Fitting a nanobody to the helical face of a DUF6922 protein

A surface that mixes oily and charged side chains asks two things of a binder: cover the nonpolar groups closely enough to displace water, and leave each polar group with either a partner or access to solvent. The largely helical site on this target, a DUF6922 domain-containing protein from Bacteroidota, posed that problem to a nanobody. All structures and outcomes here are a structural model's predictions, plausible but not checked by experiment.

Target sequence: MANELPPAVRAALWSLDTGRIDLDRHRQRIVTNILNLGTHEAVTWLFKTYPRERIAEVVAYPRPGEWDRRSLNFWALVFDVEPRMTSRF

Starting nanobody: QVQLQESGGGLVQAGGSLRLSCAASGSISSFDTMGWYRQAPGKEREFVATILWIDIPLYADSVKGRFTISRDNAKNTVYLQMNSLKPEDTAVYYCAVIKEFGGHLFDFTLYWGQGTQVTVSS

Computed backbone of the complex, before any changes:
């Protein structure tokens, strides 16, 4: 699984152990990293790998501190969602 | 170094339809975003619609539900189907190509076509 990831995707996931990535378990981090830091190629892979609704969920409920503001605003527009930060406090 | 050629403009009565086409040539790739802008006399150029390289369209609120953008990557051509046209849609419509540089989404250059006139009579 992880060894089959395109180089552009692996580059966007530098903080993860790519040898142990589970696409379902790590969906939140994979989507967040690629939408904030990825190239067009990595984004293209993301949309081929996950249903659009599963990507939109991450944009709608972003984890605090993990998003670049311009990226979040752009992808929120793309998916027509209003992001709601997950509160821990 | 992108060349853009628009076509399909014309005169139509309110409620009518037109389909615009824009063929791109030169340094164009499947990773480029294509779109449409328009400019009415005496007004600033405004966004109409864009289609991302991942085939997700975005629309200005004023055209949602009436206009549909699409692209044919094999022909490097973007289309704008305009239905339920209103006199307020009267403008010169410009095709645009948005080329990303440096790998970052917001580091880009815009290329413009010459424009095609759309006139909607009441």
């Amino acid at each position: 699984m992880a060894n089959e990831l395109p180089p552009a995707v692996r580059a966007a996931l530098w903080s993860l152990d790519t040898g142990r990535i589970d696409l379902d378990r790590h969906r939140q981090r994979i989507v967040t990293n690629i939408l904030n830091l990825g190239t067009h190629e990595a984004v293209t892979w993301l949309f081929k790998t996950y249903p659009r609704e599963r990507i939109a969920e991450v944009v709608a409920y972003p984890r605090p501190g993990e998003w670049d503001r311009r990226s979040l605003n752009f992808w929120a527009l793309v998916f027509d969602v209003e992001p709601r930060m997950t509160s821990r406090f | 170094q992108v060349q853009l050629q628009e076509s399909g403009g014309g005169l139509v009565q309110a409620g009518g339809s037109l389909r615009l086409s824009c063929a791109a040539s030169g340094s164009i790739s499947s990773f480029d975003t294509m779109g449409w802008y328009r400019q009415a006399p005496g007004k600033e150029r405004e966004f109409v619609a864009t289609i991302l390289w991942i085939d997700i369209p975005l629309y200005a609120d004023s055209v949602k539900g009436r206009f549909t953008i699409s692209r044919d990557n094999a022909k490097n051509t973007v289309y704008l189907q305009m239905n339920s046209l209103k006199p307020e849609d009267t403008a010169v419509y410009y095709c645009a190509v948005i080329k990303e540089f440096g790998g970052h989404l917001f580091d880009f250059t815009l290329y413009w076509g010459q424009g095609t006139q759309v006139t909607v009579s009441s």

Residues are numbered sequentially along each chain, not by an antibody scheme. Each round mutated the reference, meaning the best design so far, and was compared with it.

Round 1 combined L52->F/E100->N and was predicted to destabilize the complex severely. In the starting nanobody, L52 of CDR2 rested against target F74, while E100 of CDR3 hydrogen-bonded to target H40. The mutant could not be placed reliably on the target, so it offered no new contacts to examine. Added bulk, lost charge or both could have been responsible, and the pair was dropped.

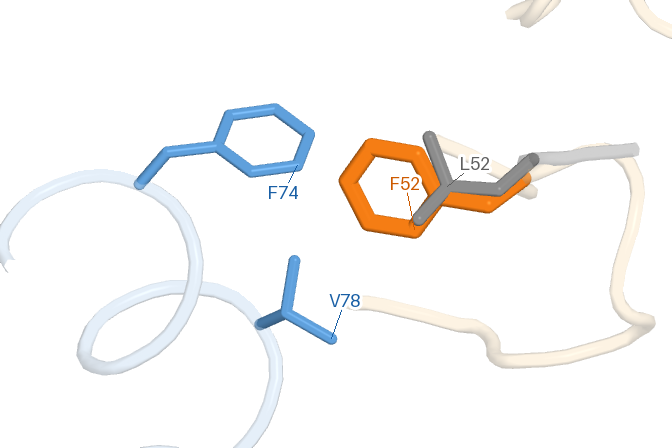
Binder L52->F near target F74 and V78, with the old side chain gray, the new one orange and target residues blue. Each close-up shows one of several predicted models, with close polar atoms joined by dashes; some don't hold up in repeat predictions, and the text doesn't count them.

In round 2, L52->E made the nanobody less likely to bind, by the model. Again no dependable binding geometry emerged. Replacing leucine beside the ring of target F74 with a carboxylate probably carried a cost for stripping water from the charge. Leucine stayed.

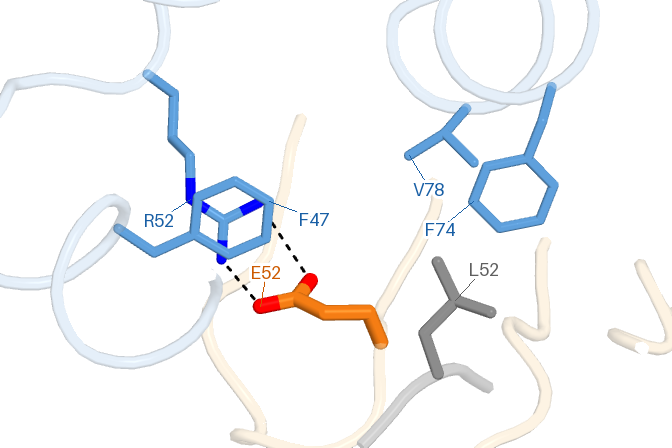
Binder L52->E with target F47, R52, F74 and V78.

Round 3 tried L52->Y, which was expected to hurt. The contact with target F74 gave way to an uncertain pose, and the reference was unchanged. Tyrosine is uncharged, so its failure suggested that size or shape also mattered here.

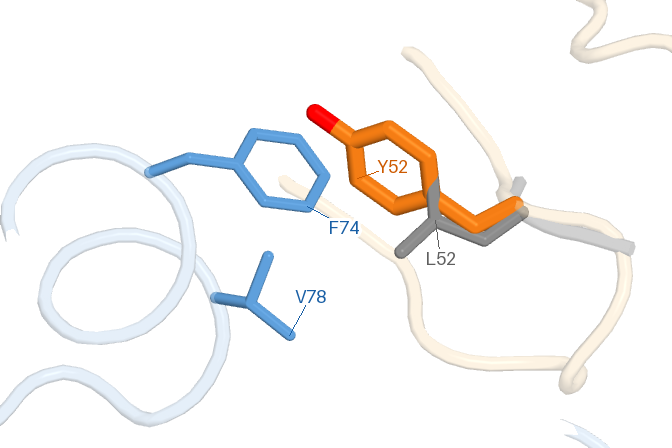
Binder L52->Y with target F74 and V78.

With P57->T/L105->M in round 4, the modelled interface improved. In CDR2, P57 had made no consistent contact, whereas T57 formed a backbone hydrogen bond to target R52. Replacing proline frees a backbone NH and loosens the chain, which may have allowed that bond. In CDR3, L105 had lain against target F74 and W75, but M105 only grazed target G38, H40 and F74.

The nanobody also shifted. Its L52 moved from target F74 to target F47 and W75, its own framework F47 met target D80, and its CDR1 residue F31 lost a backbone hydrogen bond to target H40 and a contact with target E41. Neither mutation could be credited alone, and both entered the new reference.

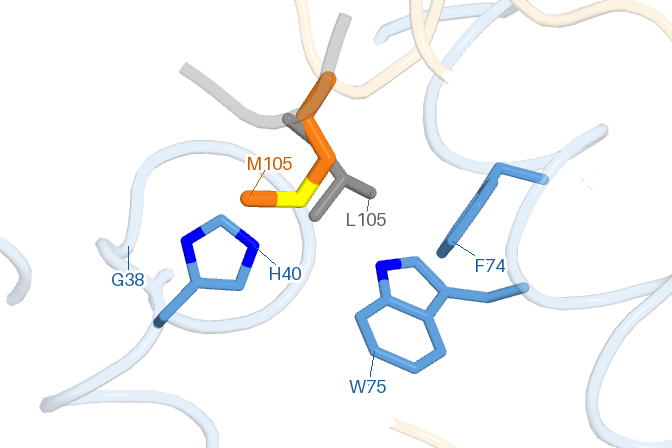
Binder L105->M with target G38, H40, F74 and W75.

Round 5 introduced T33->D in CDR1, a mutation predicted to be deleterious. Threonine had brushed target F74, while aspartate found no lasting partner. The pose moved: binder I54 took over target F47 and W75 from binder L52, binder F31 regained target E41, and the framework contact with target D80 disappeared. A charge near the aromatic patch may have prompted the rearrangement. T33 was retained.

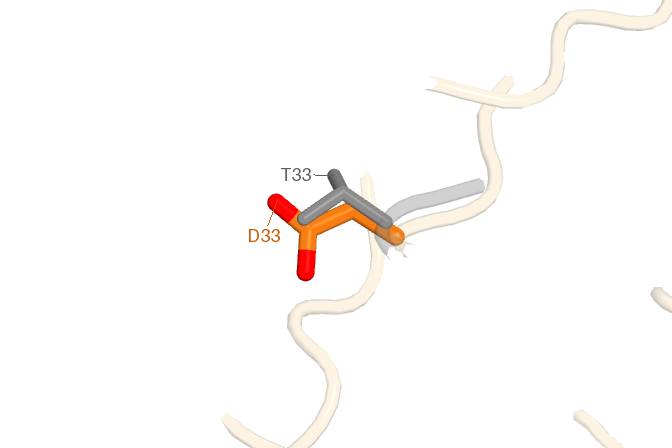
Binder T33->D, with the old binder laid onto the new pose and no target residue close enough to draw.

Round 6 tested L52->F alone, and the modelled interface deteriorated sharply. Leucine by now nestled among target F47, W75 and V78, and with phenylalanine there was no trustworthy pose. This time the substitution was sufficient by itself, probably because a rigid ring could not fit where the smaller, branched leucine did. It was discarded.

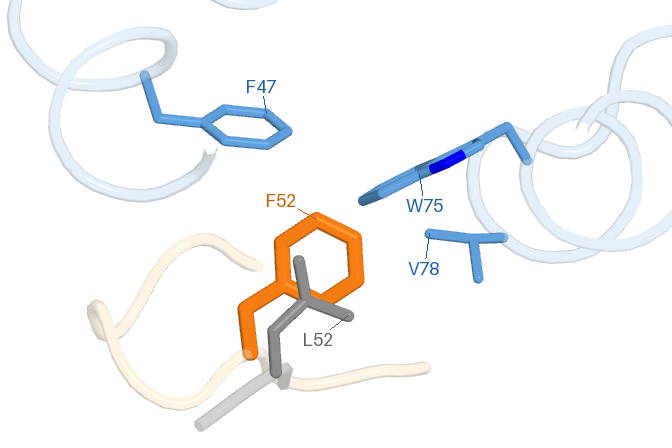
Binder L52->F with target F47, W75 and V78.

E100->D, in round 7, was predicted to be neutral. Both acids made only glancing contact with target H40 and F74, so shortening the side chain apparently had little to disturb. The reference kept glutamate.

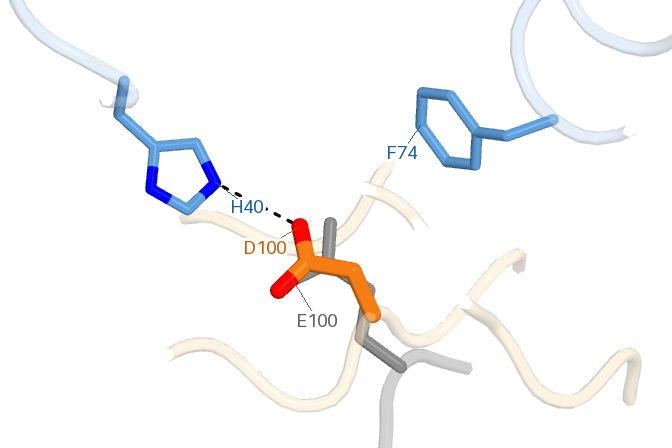
Binder E100->D with target H40 and F74.

Round 8 brought F106->W in CDR3, which was predicted to stabilize the complex. Phenylalanine had touched target N36, R70, S71, F74 and W75. Tryptophan kept S71, F74 and W75, exchanged the others for target H40 and V43, and hydrogen-bonded to the backbone of target L35. Its indole offers a broader face and an NH donor, either of which could explain the gain. W106 was carried forward.

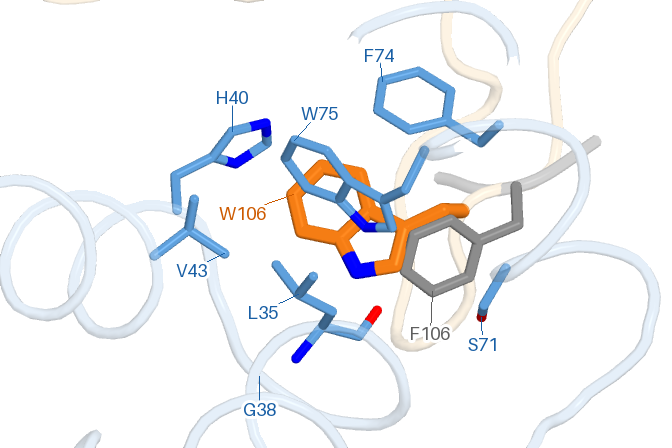
Binder F106->W with target L35, H40, V43, S71, F74 and W75.

Round 9's E100->L was expected neither to help nor to hurt. In this reference, glutamate hydrogen-bonded to target H40 and leaned on target F74, and leucine preserved only the latter contact. Either the bond was worth little or nonpolar contact made up for it. The mutation was not adopted.

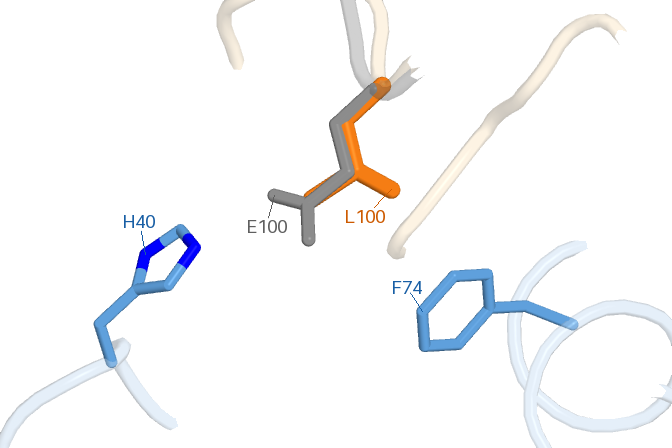
Binder E100->L with target H40 and F74.

In round 10, L52->R left the nanobody far less likely to bind, by the model. Leucine's contacts with target F47, W75 and V78 were replaced by no credible arrangement at all. A long, charged side chain presumably suited this nonpolar cluster poorly. With an acid, a base and aromatic rings all disfavored, the position seemed to need both modest size and hydrophobicity, and L52 remained.

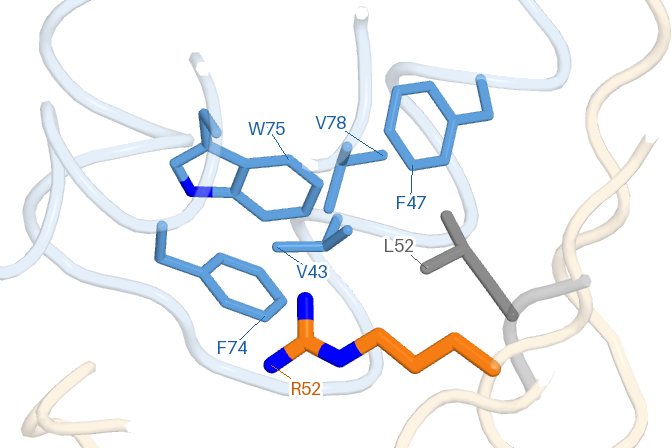
Binder L52->R with target V43, F47, F74, W75 and V78.

Round 11 paired T57->S/L58->Y in CDR2 and left predicted stability about the same. Serine kept the backbone hydrogen bond to target R52 but lacked a further bond that threonine had made to it. Leucine had contacted target R52, V78 and F79, and tyrosine traded V78 for target A56. Meanwhile, binder T50 gained a hydrogen bond to the backbone of target V78. Gains and losses may have cancelled, and neither mutation was kept.

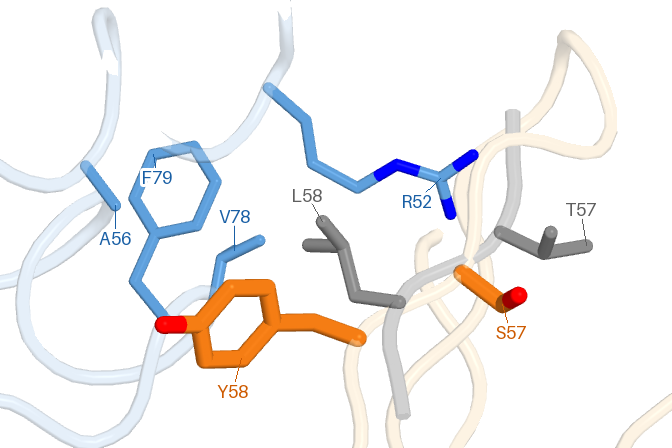
Binder T57->S/L58->Y with target R52, A56, V78 and F79.

D107->Q in CDR3 followed in round 12, with a neutral prediction. Glutamine still lay against target R70 but could not reproduce aspartate's salt bridge, and another bridge, from binder K64 to target E53, also vanished. Charge pairs often gain little over being separately hydrated, which might explain the indifference. D107 stayed in the reference.

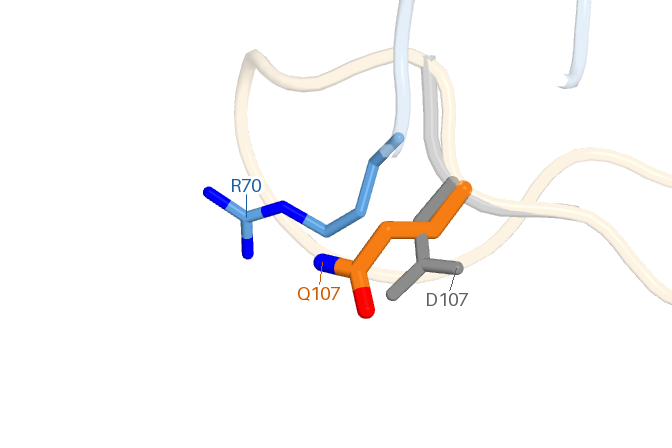
Binder D107->Q with target R70.

Round 13 made I54->A in CDR2, and this was expected to help. Isoleucine had pressed against target T44, whereas alanine scarcely reached it and binder I56 gained that contact. Trimming a bulky side chain may have let the loop settle more comfortably against the helix, although the contacts alone did not establish why. A54 joined the reference.

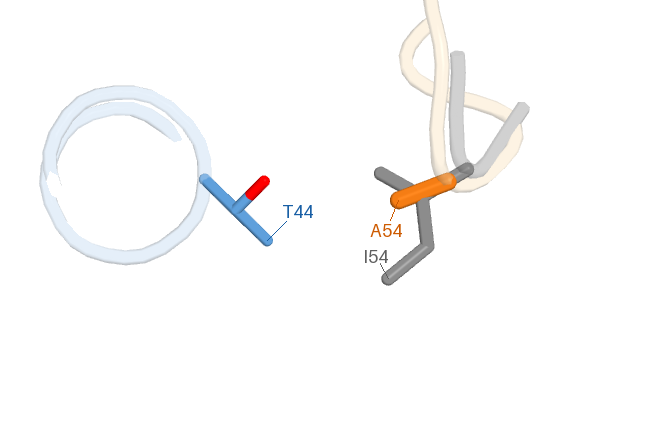
Binder I54->A with target T44.

Round 14 tested E100->H, which was predicted to destabilize the complex. Glutamate had touched and hydrogen-bonded to target H40, while histidine sat against target F74 instead. The lost bond was an incomplete explanation, since leucine had shed it without penalty in an earlier reference. Perhaps the polar ring matched neither glutamate's bonding nor leucine's oily contact. E100 was kept.

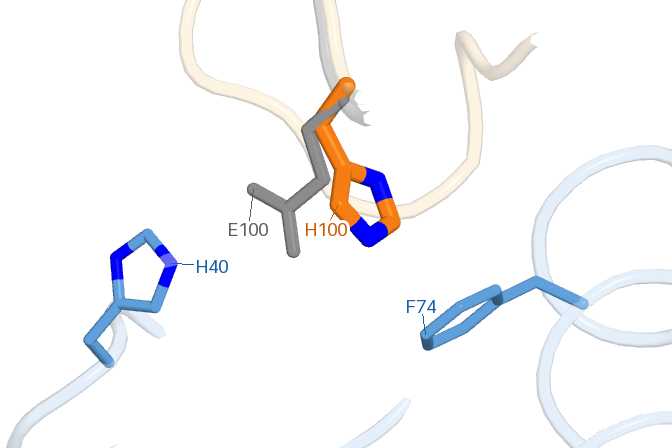
Binder E100->H with target H40 and F74.

With W106->F in round 15, the modelled interface held steady. Tryptophan's contacts had by then narrowed to target S71, and phenylalanine reached both target R70 and S71. The indole's advantage in round 8 therefore seemed to depend on its surroundings, as its bond to target L35 was no longer present. Without a gain, the reference stood.

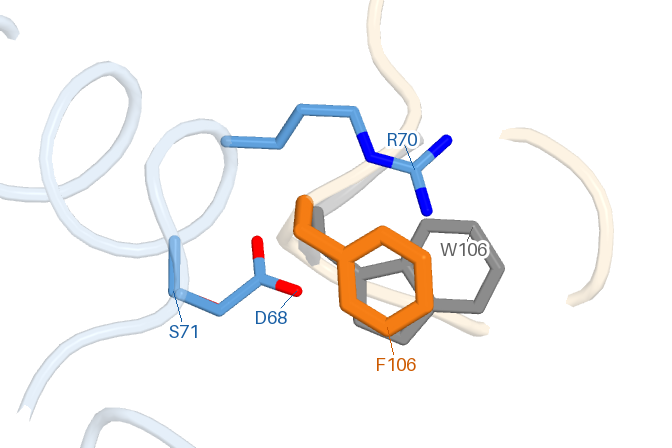
Binder W106->F with target D68, R70 and S71.

Round 16 combined F31->L/W106->F, and the nanobody was about as likely to bind as before, by the model. Leucine took over phenylalanine's contact with target H40, and either ring at binder position 106 met target S71. Smaller nonpolar side chains apparently sufficed for these contacts, but the pair was not carried forward.

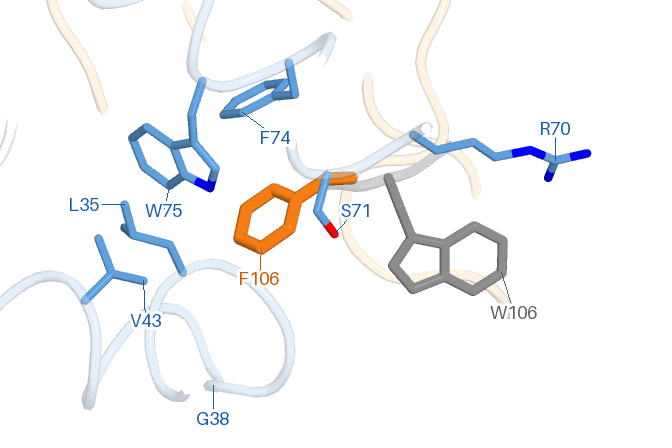
Binder W106->F with target L35, V43, R70, S71, F74 and W75.

In round 17, W106->F/F108->Y in CDR3 was predicted to be neutral. F106 added target R70 to the contact with target S71, and Y108 covered target N73, F74 and L77 just as F108 had. The added hydroxyl seemed to be accommodated without finding a hydrogen-bond partner on the target, and the reference was unchanged.

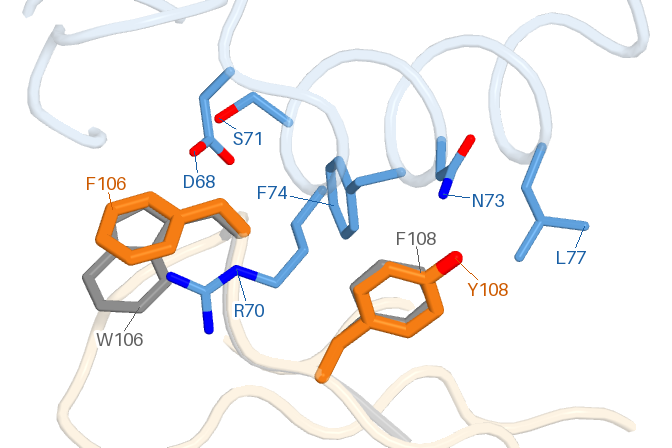
Binder W106->F/F108->Y with target R70, S71, N73, F74 and L77.

The best design overall came from round 13 and carried I54->A/P57->T/L105->M/F106->W. By the model, it was far more likely to bind than the starting nanobody, and its interface was predicted with confidence.

Final nanobody: QVQLQESGGGLVQAGGSLRLSCAASGSISSFDTMGWYRQAPGKEREFVATILWADITLYADSVKGRFTISRDNAKNTVYLQMNSLKPEDTAVYYCAVIKEFGGHMWDFTLYWGQGTQVTVSS

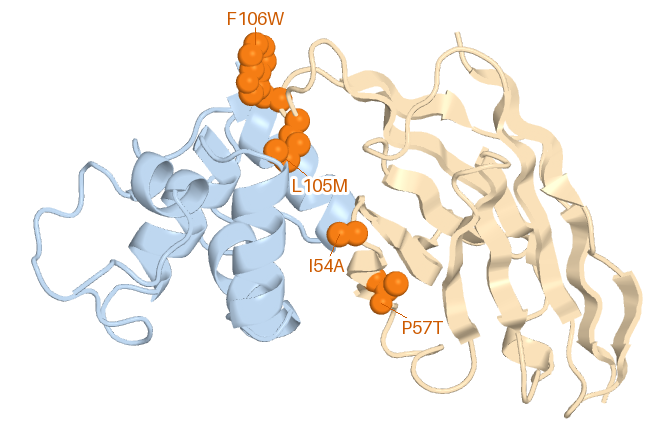
The whole final complex, with the target pale blue, the binder pale orange and side chains that differ from the start as orange spheres.

Taken together, the predictions favor a binder that covers the target's nonpolar helical surface with closely fitted side chains. The clearest preference is for leucine at binder position 52, against target W75 and V78. Around it, binder I56 covers target T44 and F47, binder L58 covers target V78 and F79, and binder I98, F108 and L110 share the patch at target F74 and L77. Binder W53 combines packing on target V43 and W75 with hydrogen bonds to target T44 and the H40 backbone. Binder W53, I56, I98 and L110 were never mutated, so their value is inferred from contacts alone.

Elsewhere on the binder, the predictions favor a small residue at 54, an aromatic ring at 106, and a backbone at 57 that can bond to target R52, though T57 showed its benefit only together with M105. An acid or leucine was tolerated at binder position 100, and the salt bridge from binder D107 appeared dispensable. The substitutions they weigh against are charges or aromatic rings at binder position 52, aspartate at 33 and histidine at 100.